# Mutating a minibinder against a bacterial plasmid stabilization protein

The starting design is a 79-residue minibinder that lays three helices against a bacterial plasmid stabilization protein. All structures and binding effects here are computed, not measured.

Target: MSKLIPSKKFLEDIEVFRTNQVLRKKIANALNLLEKNPLHPGLNLERIVNDPTAWSVRVDRRYRISFDLANILPSGSPDWSADVLLLRVLDHDDLYKHPR

Starting binder: NENLNPEDEEDLEEFEELRRRFSPEEAANYDFNARFLDLLADPPPDRAAARRAYERAKAGAETPEQASTYQFLIDYLDQ

Here is the predicted structure of the unmutated complex.
Amino acid sequence: MSKLIPSKKFLEDIEVFRTNQVLRKKIANALNLLEKNPLHPGLNLERIVNDPTAWSVRVDRRYRISFDLANILPSGSPDWSADVLLLRVLDHDDLYKHPR
Amino acid sequence: NENLNPEDEEDLEEFEELRRRFSPEEAANYDFNARFLDLLADPPPDRAAARRAYERAKAGAETPEQASTYQFLIDYLDQ
């Protein structure tokens, strides 16, 4: 399983949800899937085209998580077994505008 | 906090159904991530309290990866 490394902005984003336990449970489920396999179909993995390396995964209809992989294979392909740097957890529109 | 809209209730039911199928290891991993997020969302009131919380969480980790995540948070406190 991949190690999850929270960025400072991810820490700040999570604090916004201090009083929203339902959302935090949904995020925990997304993190559990992300550790096992970022390609899990329930995550709806997408490339964030306006960022050099970031990806997004689905939390629910509104919220997404952006992340980087700690490693890229020599071929240039993503190393899906690498550690996951958690970048942001934001509403879908905000995430794609500010993925980091 | 208890007035969930229908979509949130459906999402929680799906999560609970999935959780009932978890092996003991999967259930522990989910609980670890949920505890991780709870600590991030409402951090302990001071650095000493935060360190104690992260050390306890690290001691309960079931994988080296989980332990490393909490070690990162411990190291972050020292910066």
């Amino acid at each position: 399983m991949s190690k999850l490394i929270p960025s400072k902005k991810f820490l700040e984003d999570i604090e916004v949800f201090r009083t929203n336990q339902v959302l935090r449970k949904k995020i925990a489920n997304a993190l559990n899937l992300l550790e096992k396999n970022p390609l899990h179909p329930g995550l709806n993995l997408e490339r964030i085209v306006n960022d050099p390396t970031a990806w997004s995964v689905r939390v629910d209809r509104r919220y997404r998580i952006s992340f980087d992989l700690a490693n890229i294979l020599p071929s240039g392909s993503p190393d899906w077994s690498a550690d996951v740097l958690l970048l942001r957890v934001l509403d879908h529109d905000d995430l794609y505008k500010h993925p980091r | 906090n208890e007035n969930l809209n229908p979509e949130d209730e459906e999402d929680l039911e799906e999560f609970e159904e999935l959780r009932r199928r978890f092996s003991p290891e999967e259930a522990a991993n989910y609980d670890f991530n949920a505890r991780f997020l709870d600590l991030l969302a409402d951090p302990p009131p001071d650095r000493a309290a935060a360190r104690r919380a992260y050390e306890r969480a690290k001691a309960g980790a079931e994988t080296p990866e989980q332990a490393s995540t909490y070690q990162f948070l411990i190291d972050y406190l020292d910066q």

Binder helix 2 runs through the middle of the site. Its F36, L37 and L40 cover a nonpolar patch formed by target P6, L11, I14, I27, A28 and L31, with polar contacts to target R24, N32, E35 and K36 nearby. Binder helix 1 lies along target V22, K26 and N29, while helix 4 meets the target strand from K3 to P6.

Each variant is compared with its parent, the best design so far.

## S68A

Binder S68, in helix 4, rests against target K3. The predicted effect of S68A on affinity is essentially none, so the parent stays. Alanine keeps the contact, which suggests the hydroxyl adds little in this background.

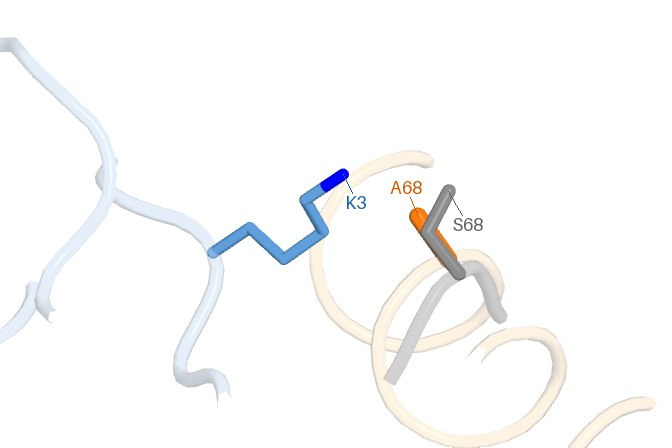
S68A beside target K3, with the old side chain gray, the new one orange and target residues blue. These views use one predicted model apiece and draw its polar contacts as dashes; the text counts only contacts that most of the models share.

## A34V

Binder A34, in helix 2, only grazes target A28. Compared with the parent, A34V is predicted to enhance affinity greatly, and it is carried forward.

Valine also just brushes target A28, while binder N3 gains a contact with target N20. A larger nonpolar group may fill space beside the target helix, but the contacts don't explain so large a gain.

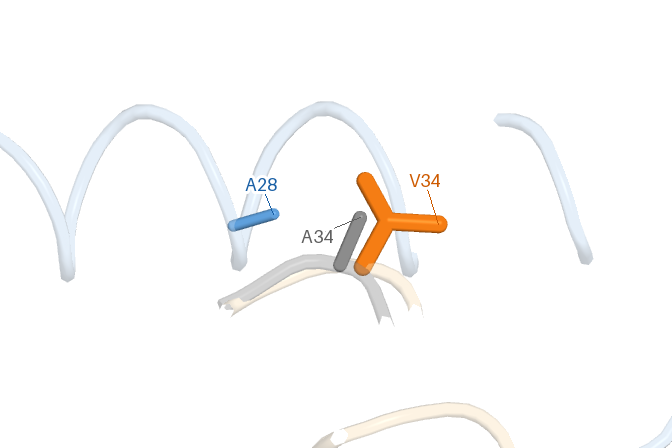
A34V beside target A28.

## L12E

Binder L12, in helix 1, lies against target V22 and K25 in the new parent. Honestly, L12E looks like a wash in the prediction, and leucine stays.

Glutamate hardly reaches target V22. Binder F15 also loses target K26, and binder E16 loses its salt bridge to target K25, so these contacts seem dispensable.

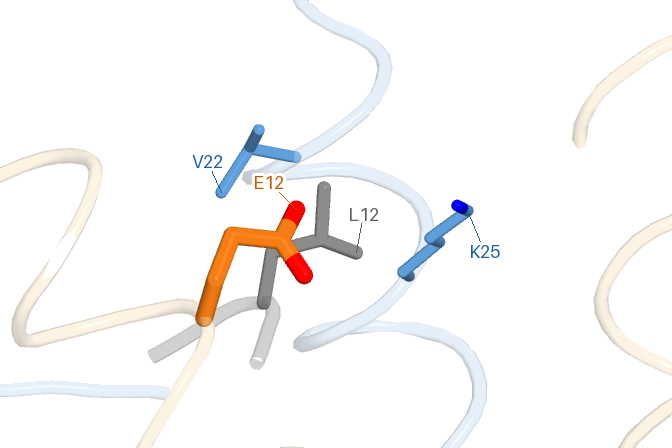
L12E with target V22 and K25.

## D38Y

Binder D38, in helix 2, forms a salt bridge with target R24. As modelled, D38Y appears to compromise binding severely, and it is dropped.

The variant has no reliable pose to inspect. Tyrosine removes the negative charge facing the arginine and adds bulk, and either could be responsible.

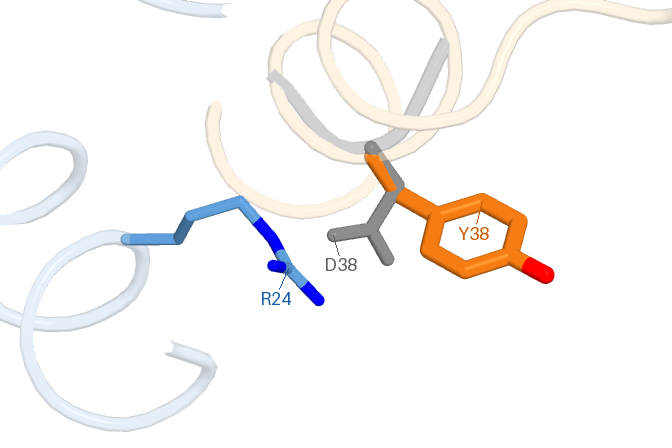
D38Y beside target R24.

## N33G

Binder N33, in helix 2, touches target A28 and hydrogen-bonds to target E35. The expected effect of N33G on affinity is strongly detrimental, so the parent stands.

Glycine loses the hydrogen bond and barely meets target A28, and binder N3 comes off target N20. Stripping away a central side chain is the likely cost, perhaps compounded by glycine's tendency to destabilize helices.

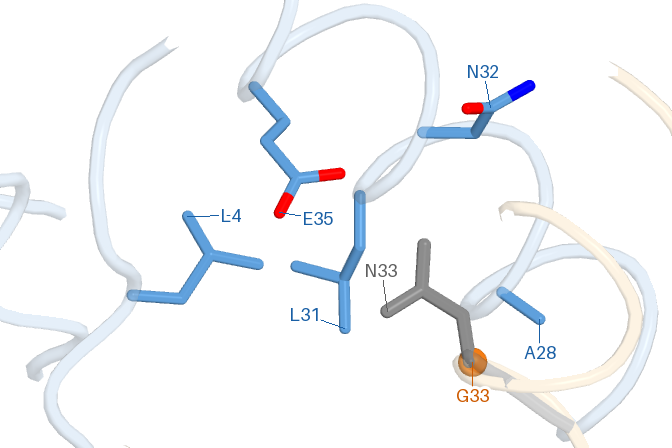
N33G among target L4, A28, L31, N32 and E35.

## L37F

Binder L37, in helix 2, nestles among target I14, I27, A28 and L31. Relative to the parent, L37F is predicted to reduce affinity sharply, and leucine is kept.

No dependable pose emerges. Since phenylalanine is also hydrophobic, shape is the probable issue: a broad, rigid ring may not fit where leucine does.

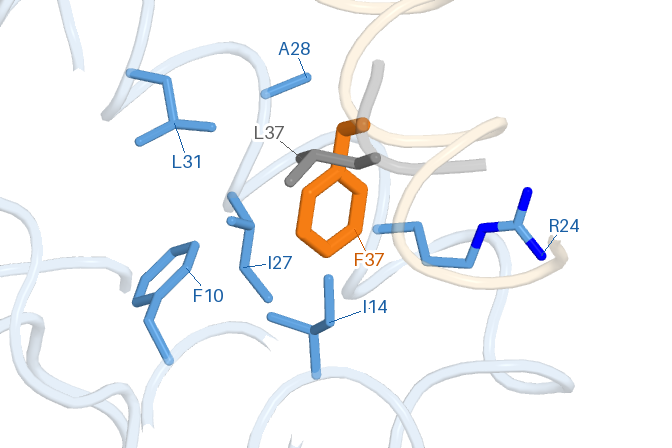
L37F among target F10, I14, R24, I27, A28 and L31.

## F15Y

Binder F15, in helix 1, leans on target K26 and N29. The F15Y mutant looks like a draw in the modelling and is not adopted.

Tyrosine keeps only target N29. Binder Y30 gains target K25, while the binder's N3 contact with target N20 and E16 bridge to target K25 disappear. The added hydroxyl finds no hydrogen-bond partner on the target, which may be why it brings nothing.

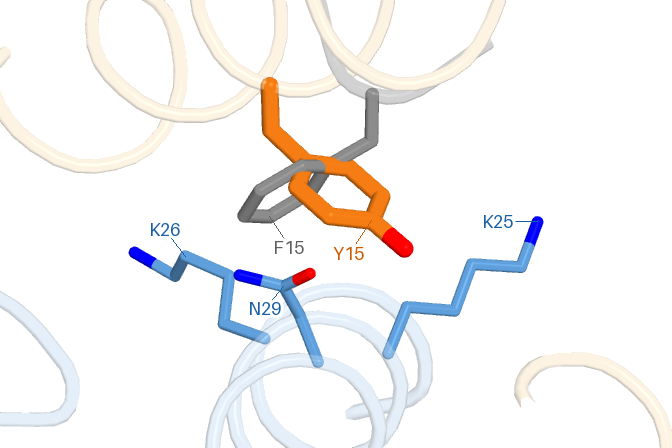
F15Y with target K25, K26 and N29.

## T69N

Binder T69, in helix 4, hydrogen-bonds to the backbone of target L4. In the prediction, T69N appears to weaken binding greatly, so threonine stays.

Asparagine only skims target K3 and L4, and the bond is gone. Far away, binder N3, F15 and E16 lose contacts too, hinting at a shift in how the binder sits. A strand backbone offers little flexibility, so a polar group with a different reach is probably a poor substitute.

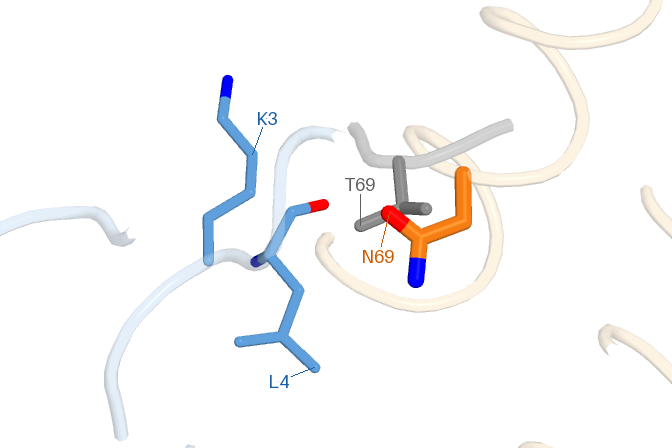
T69N beside target K3 and L4.

## N3S

Binder N3, in the opening loop, hydrogen-bonds to both the backbone and side chain of target T19 and touches target N20. No real effect on affinity is expected from N3S, and the parent is unchanged.

Serine holds no stable target contact. Hydrogen bonds from an exposed terminal loop may be worth little, since water competes for them.

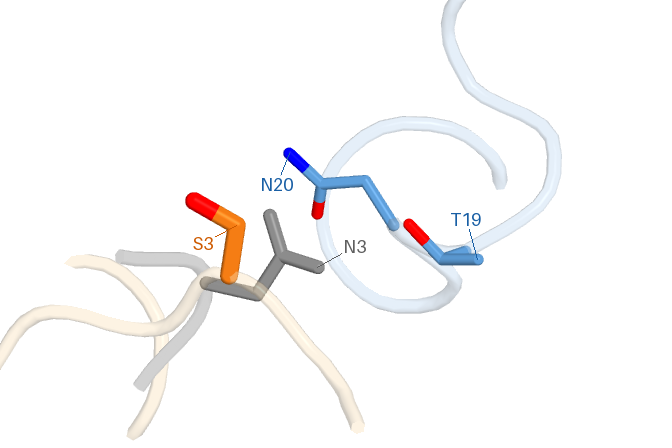
N3S with target T19 and N20.

## E7D

Binder E7, in helix 1, pairs with target R61 in the starting design but has no persistent contact in this parent. E7D is predicted to preserve affinity and is not taken up.

The shorter aspartate finds no partner either, which fits the result. Binder N3 loses target N20 at no apparent cost.

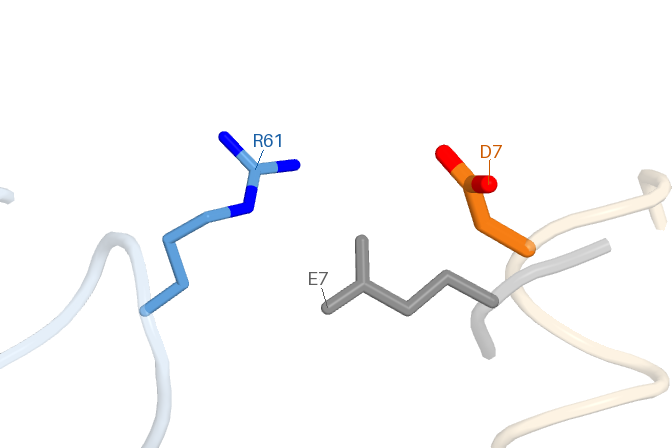
E7D with target R61.

## N3G

The parent still has binder N3 against target T19 and N20. Frankly, the modelled N3G mutant looks no better or worse, so asparagine remains.

Glycine makes no lasting contact, and binder E16 loses its bridge to target K25. Apparently this position can do without a side chain altogether.

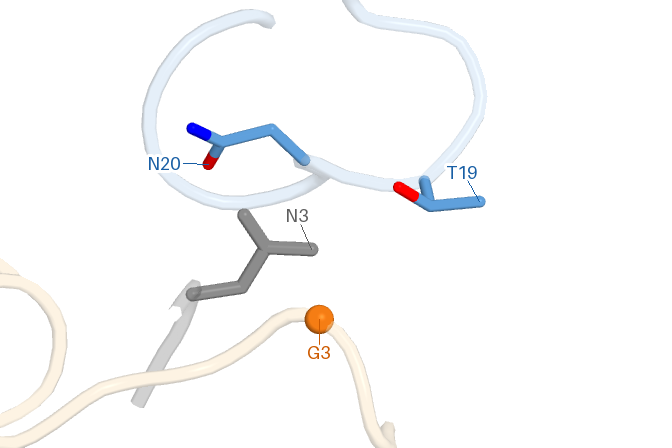
N3G with target T19 and N20.

## L37D

Binder L37 occupies the hydrophobic patch of target I14, I27, A28 and L31. By the calculation, L37D appears to damage binding badly, and it is discarded.

The complex cannot be placed with confidence. Burying a carboxylate among nonpolar groups is generally costly. Taken with L37F, this suggests the site needs both hydrophobicity and a leucine-like shape.

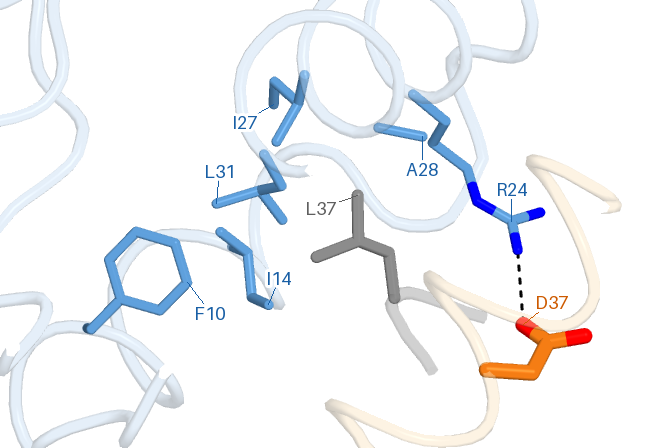
L37D among target F10, I14, R24, I27, A28 and L31.

## E65F

Binder E65, in helix 4, sits against target K3. The computed effect of E65F on affinity is heavily detrimental, and glutamate stays.

There is no trustworthy pose, and the single parent contact doesn't explain the size of the loss. An acid may suit the nearby lysine even without a salt bridge, or the ring may crowd the target strand.

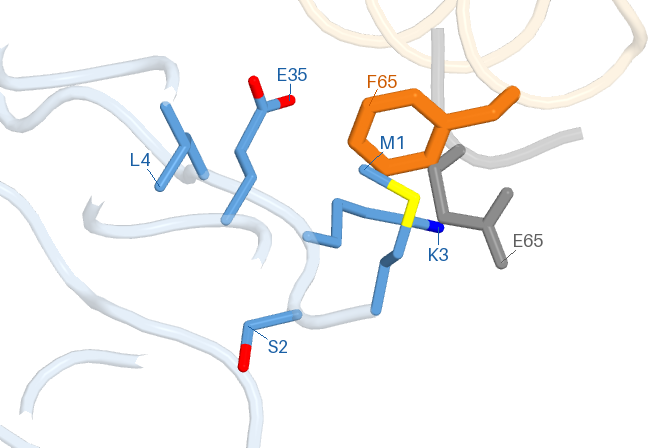
E65F with target M1, S2, K3, L4 and E35.

## D8W

Binder D8, in helix 1, touches target V22 and forms a salt bridge with target K26. Against the parent, D8W is predicted to reduce affinity, and it is set aside.

Tryptophan trades both partners for target N20. Binder F15 and Y30 gain target K25, but binder N3 loses target N20 and binder P43 loses target E15. The new packing probably fails to repay the lost charge and the rearrangement.

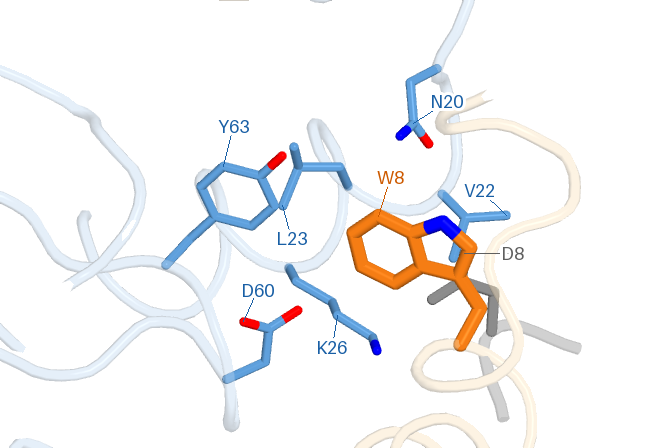
D8W with target N20, V22, L23, K26, D60 and Y63.

## N3M

Here methionine replaces binder N3, the loop residue that meets target T19 and N20. The N3M mutant looks like a wash for predicted binding and is not kept.

Methionine merely brushes target T19. Binder E7 and Y30 gain contacts while F15 and E16 lose some. With serine, glycine and methionine all neutral, position 3 seems to contribute little.

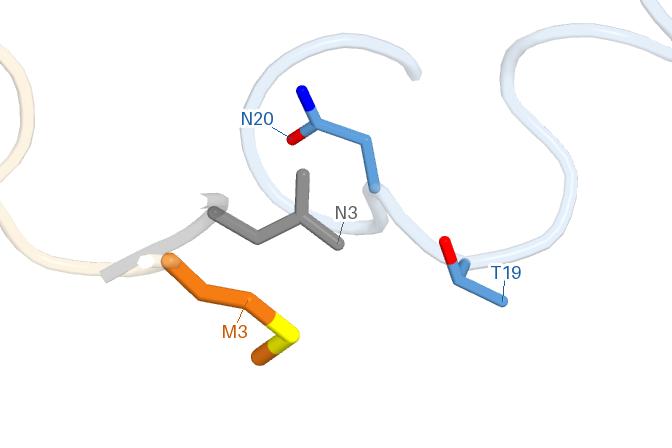
N3M with target T19 and N20.

## N33W

Binder N33 still contacts target A28 and hydrogen-bonds to target E35. As computed, N33W appears to boost binding greatly, and it joins A34V in the parent.

Tryptophan spreads across target L4, A28, L31 and N32 while retaining the bond to target E35. The indole offers a broad nonpolar face plus an NH donor, a likely reason for the gain, and glycine offers neither in its side chain.

Changes elsewhere may contribute. Binder E7 gains target R61 and binder L18 gains target L33 and H40, while binder N3 leaves target N20 and binder E16 and E26 lose their salt bridges.

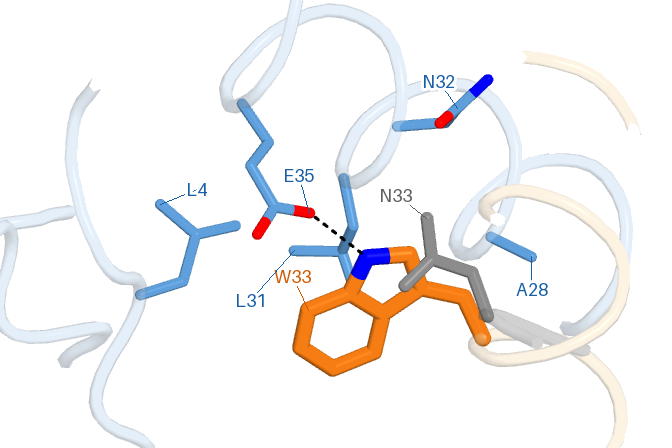
N33W among target L4, A28, L31, N32 and E35.

## L40A

Binder L40, late in helix 2, covers target L11 and I14. The expected effect of L40A on affinity is negligible, so leucine remains.

Alanine only grazes target L11, I14 and E15, but binder A41 picks up target I14, and binder D8 and W33 gain target V22 and E35, respectively. Binder L18 and E25 lose contacts. Small adjustments may compensate for the missing bulk at this end of the patch.

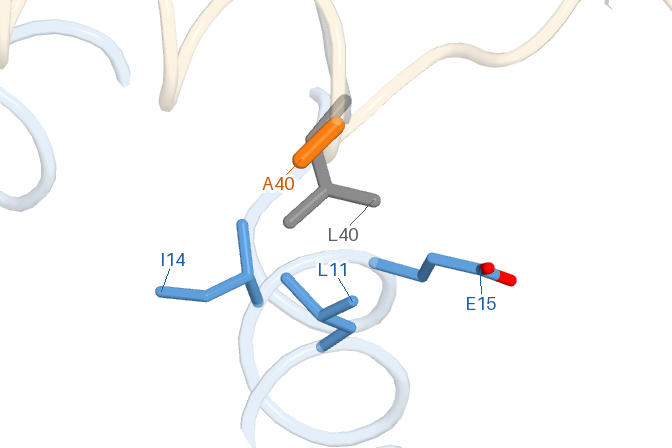
L40A with target L11, I14 and E15.

## N1Q

Binder N1, at the tip of the opening loop, has no regular target partner. N1Q is predicted to leave affinity about where it is, and the parent stands.

Glutamine is just as unengaged. Binder L18 loses target L33 and H40, suggesting those contacts are not the main benefit of N33W.

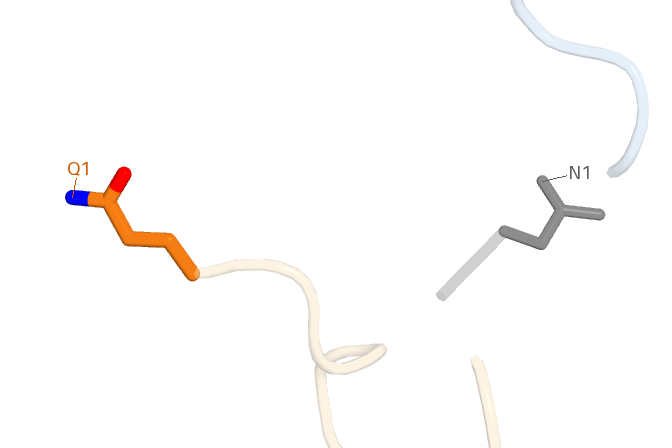
N1Q, with the old binder laid onto the new pose and no target residue near enough to draw.

## F15L

In this parent, binder F15 touches only target N29. Honestly, the F15L mutant looks like an improvement in predicted binding, and it is carried forward.

Leucine reaches target K25, K26 and N29, perhaps because a branched aliphatic group fits along the lysine stems better than either aromatic ring. Binder D8 swaps its bridge to target K26 for contact with target V22, and binder E7 leaves target R61. Binder D11 also no longer sits close to target D60, so reduced charge repulsion may help.

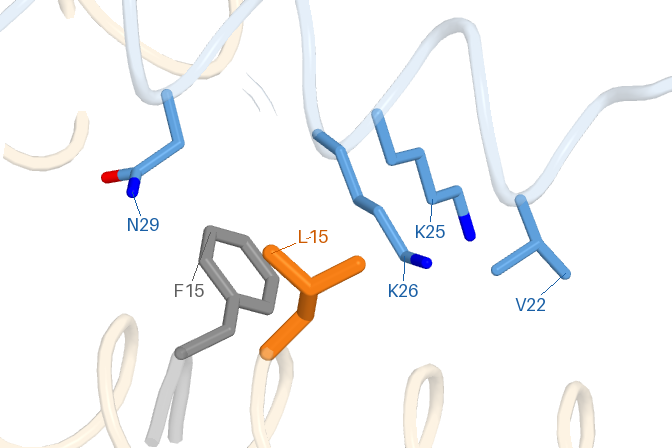
F15L with target V22, K25, K26 and N29.

## A34V, N33W and F15L together

The best design carries these three mutations. It is predicted to bind far better than the start, with a confidently modelled interface.

Final binder: NENLNPEDEEDLEELEELRRRFSPEEAANYDFWVRFLDLLADPPPDRAAARRAYERAKAGAETPEQASTYQFLIDYLDQ

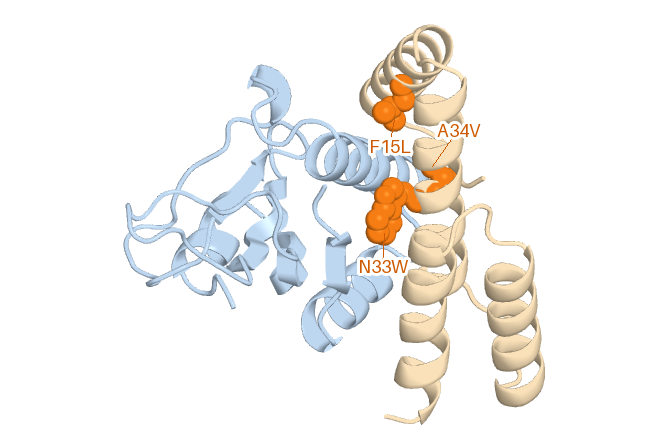
The final complex, with the target pale blue, the binder pale orange and the side chains changed by F15L, N33W and A34V as orange spheres.

## What this target wants

The predictions favor an interface built on binder helix 2. At position 33 they prefer tryptophan, which packs broadly while hydrogen-bonding to target E35. They favor leucine at 37 for the nonpolar patch and aspartate at 38 opposite target R24. Valine beats alanine at 34 and touches target K25 in the final complex, though the reason for its advantage is uncertain.

On the binder's flanks, they favor leucine over an aromatic ring at 15, threonine at 69 near the target strand, and keeping the acids at 8 and 65. The substitutions tried at binder positions 1, 3, 7, 12, 40 and 68 make little predicted difference.

The predictions argue against glycine at 33, phenylalanine or aspartate at 37, asparagine at 69, and bulky aromatics in place of binder D8, D38 or E65. Added bulk seems most useful where it extends the packing and preserves the polar contact already there.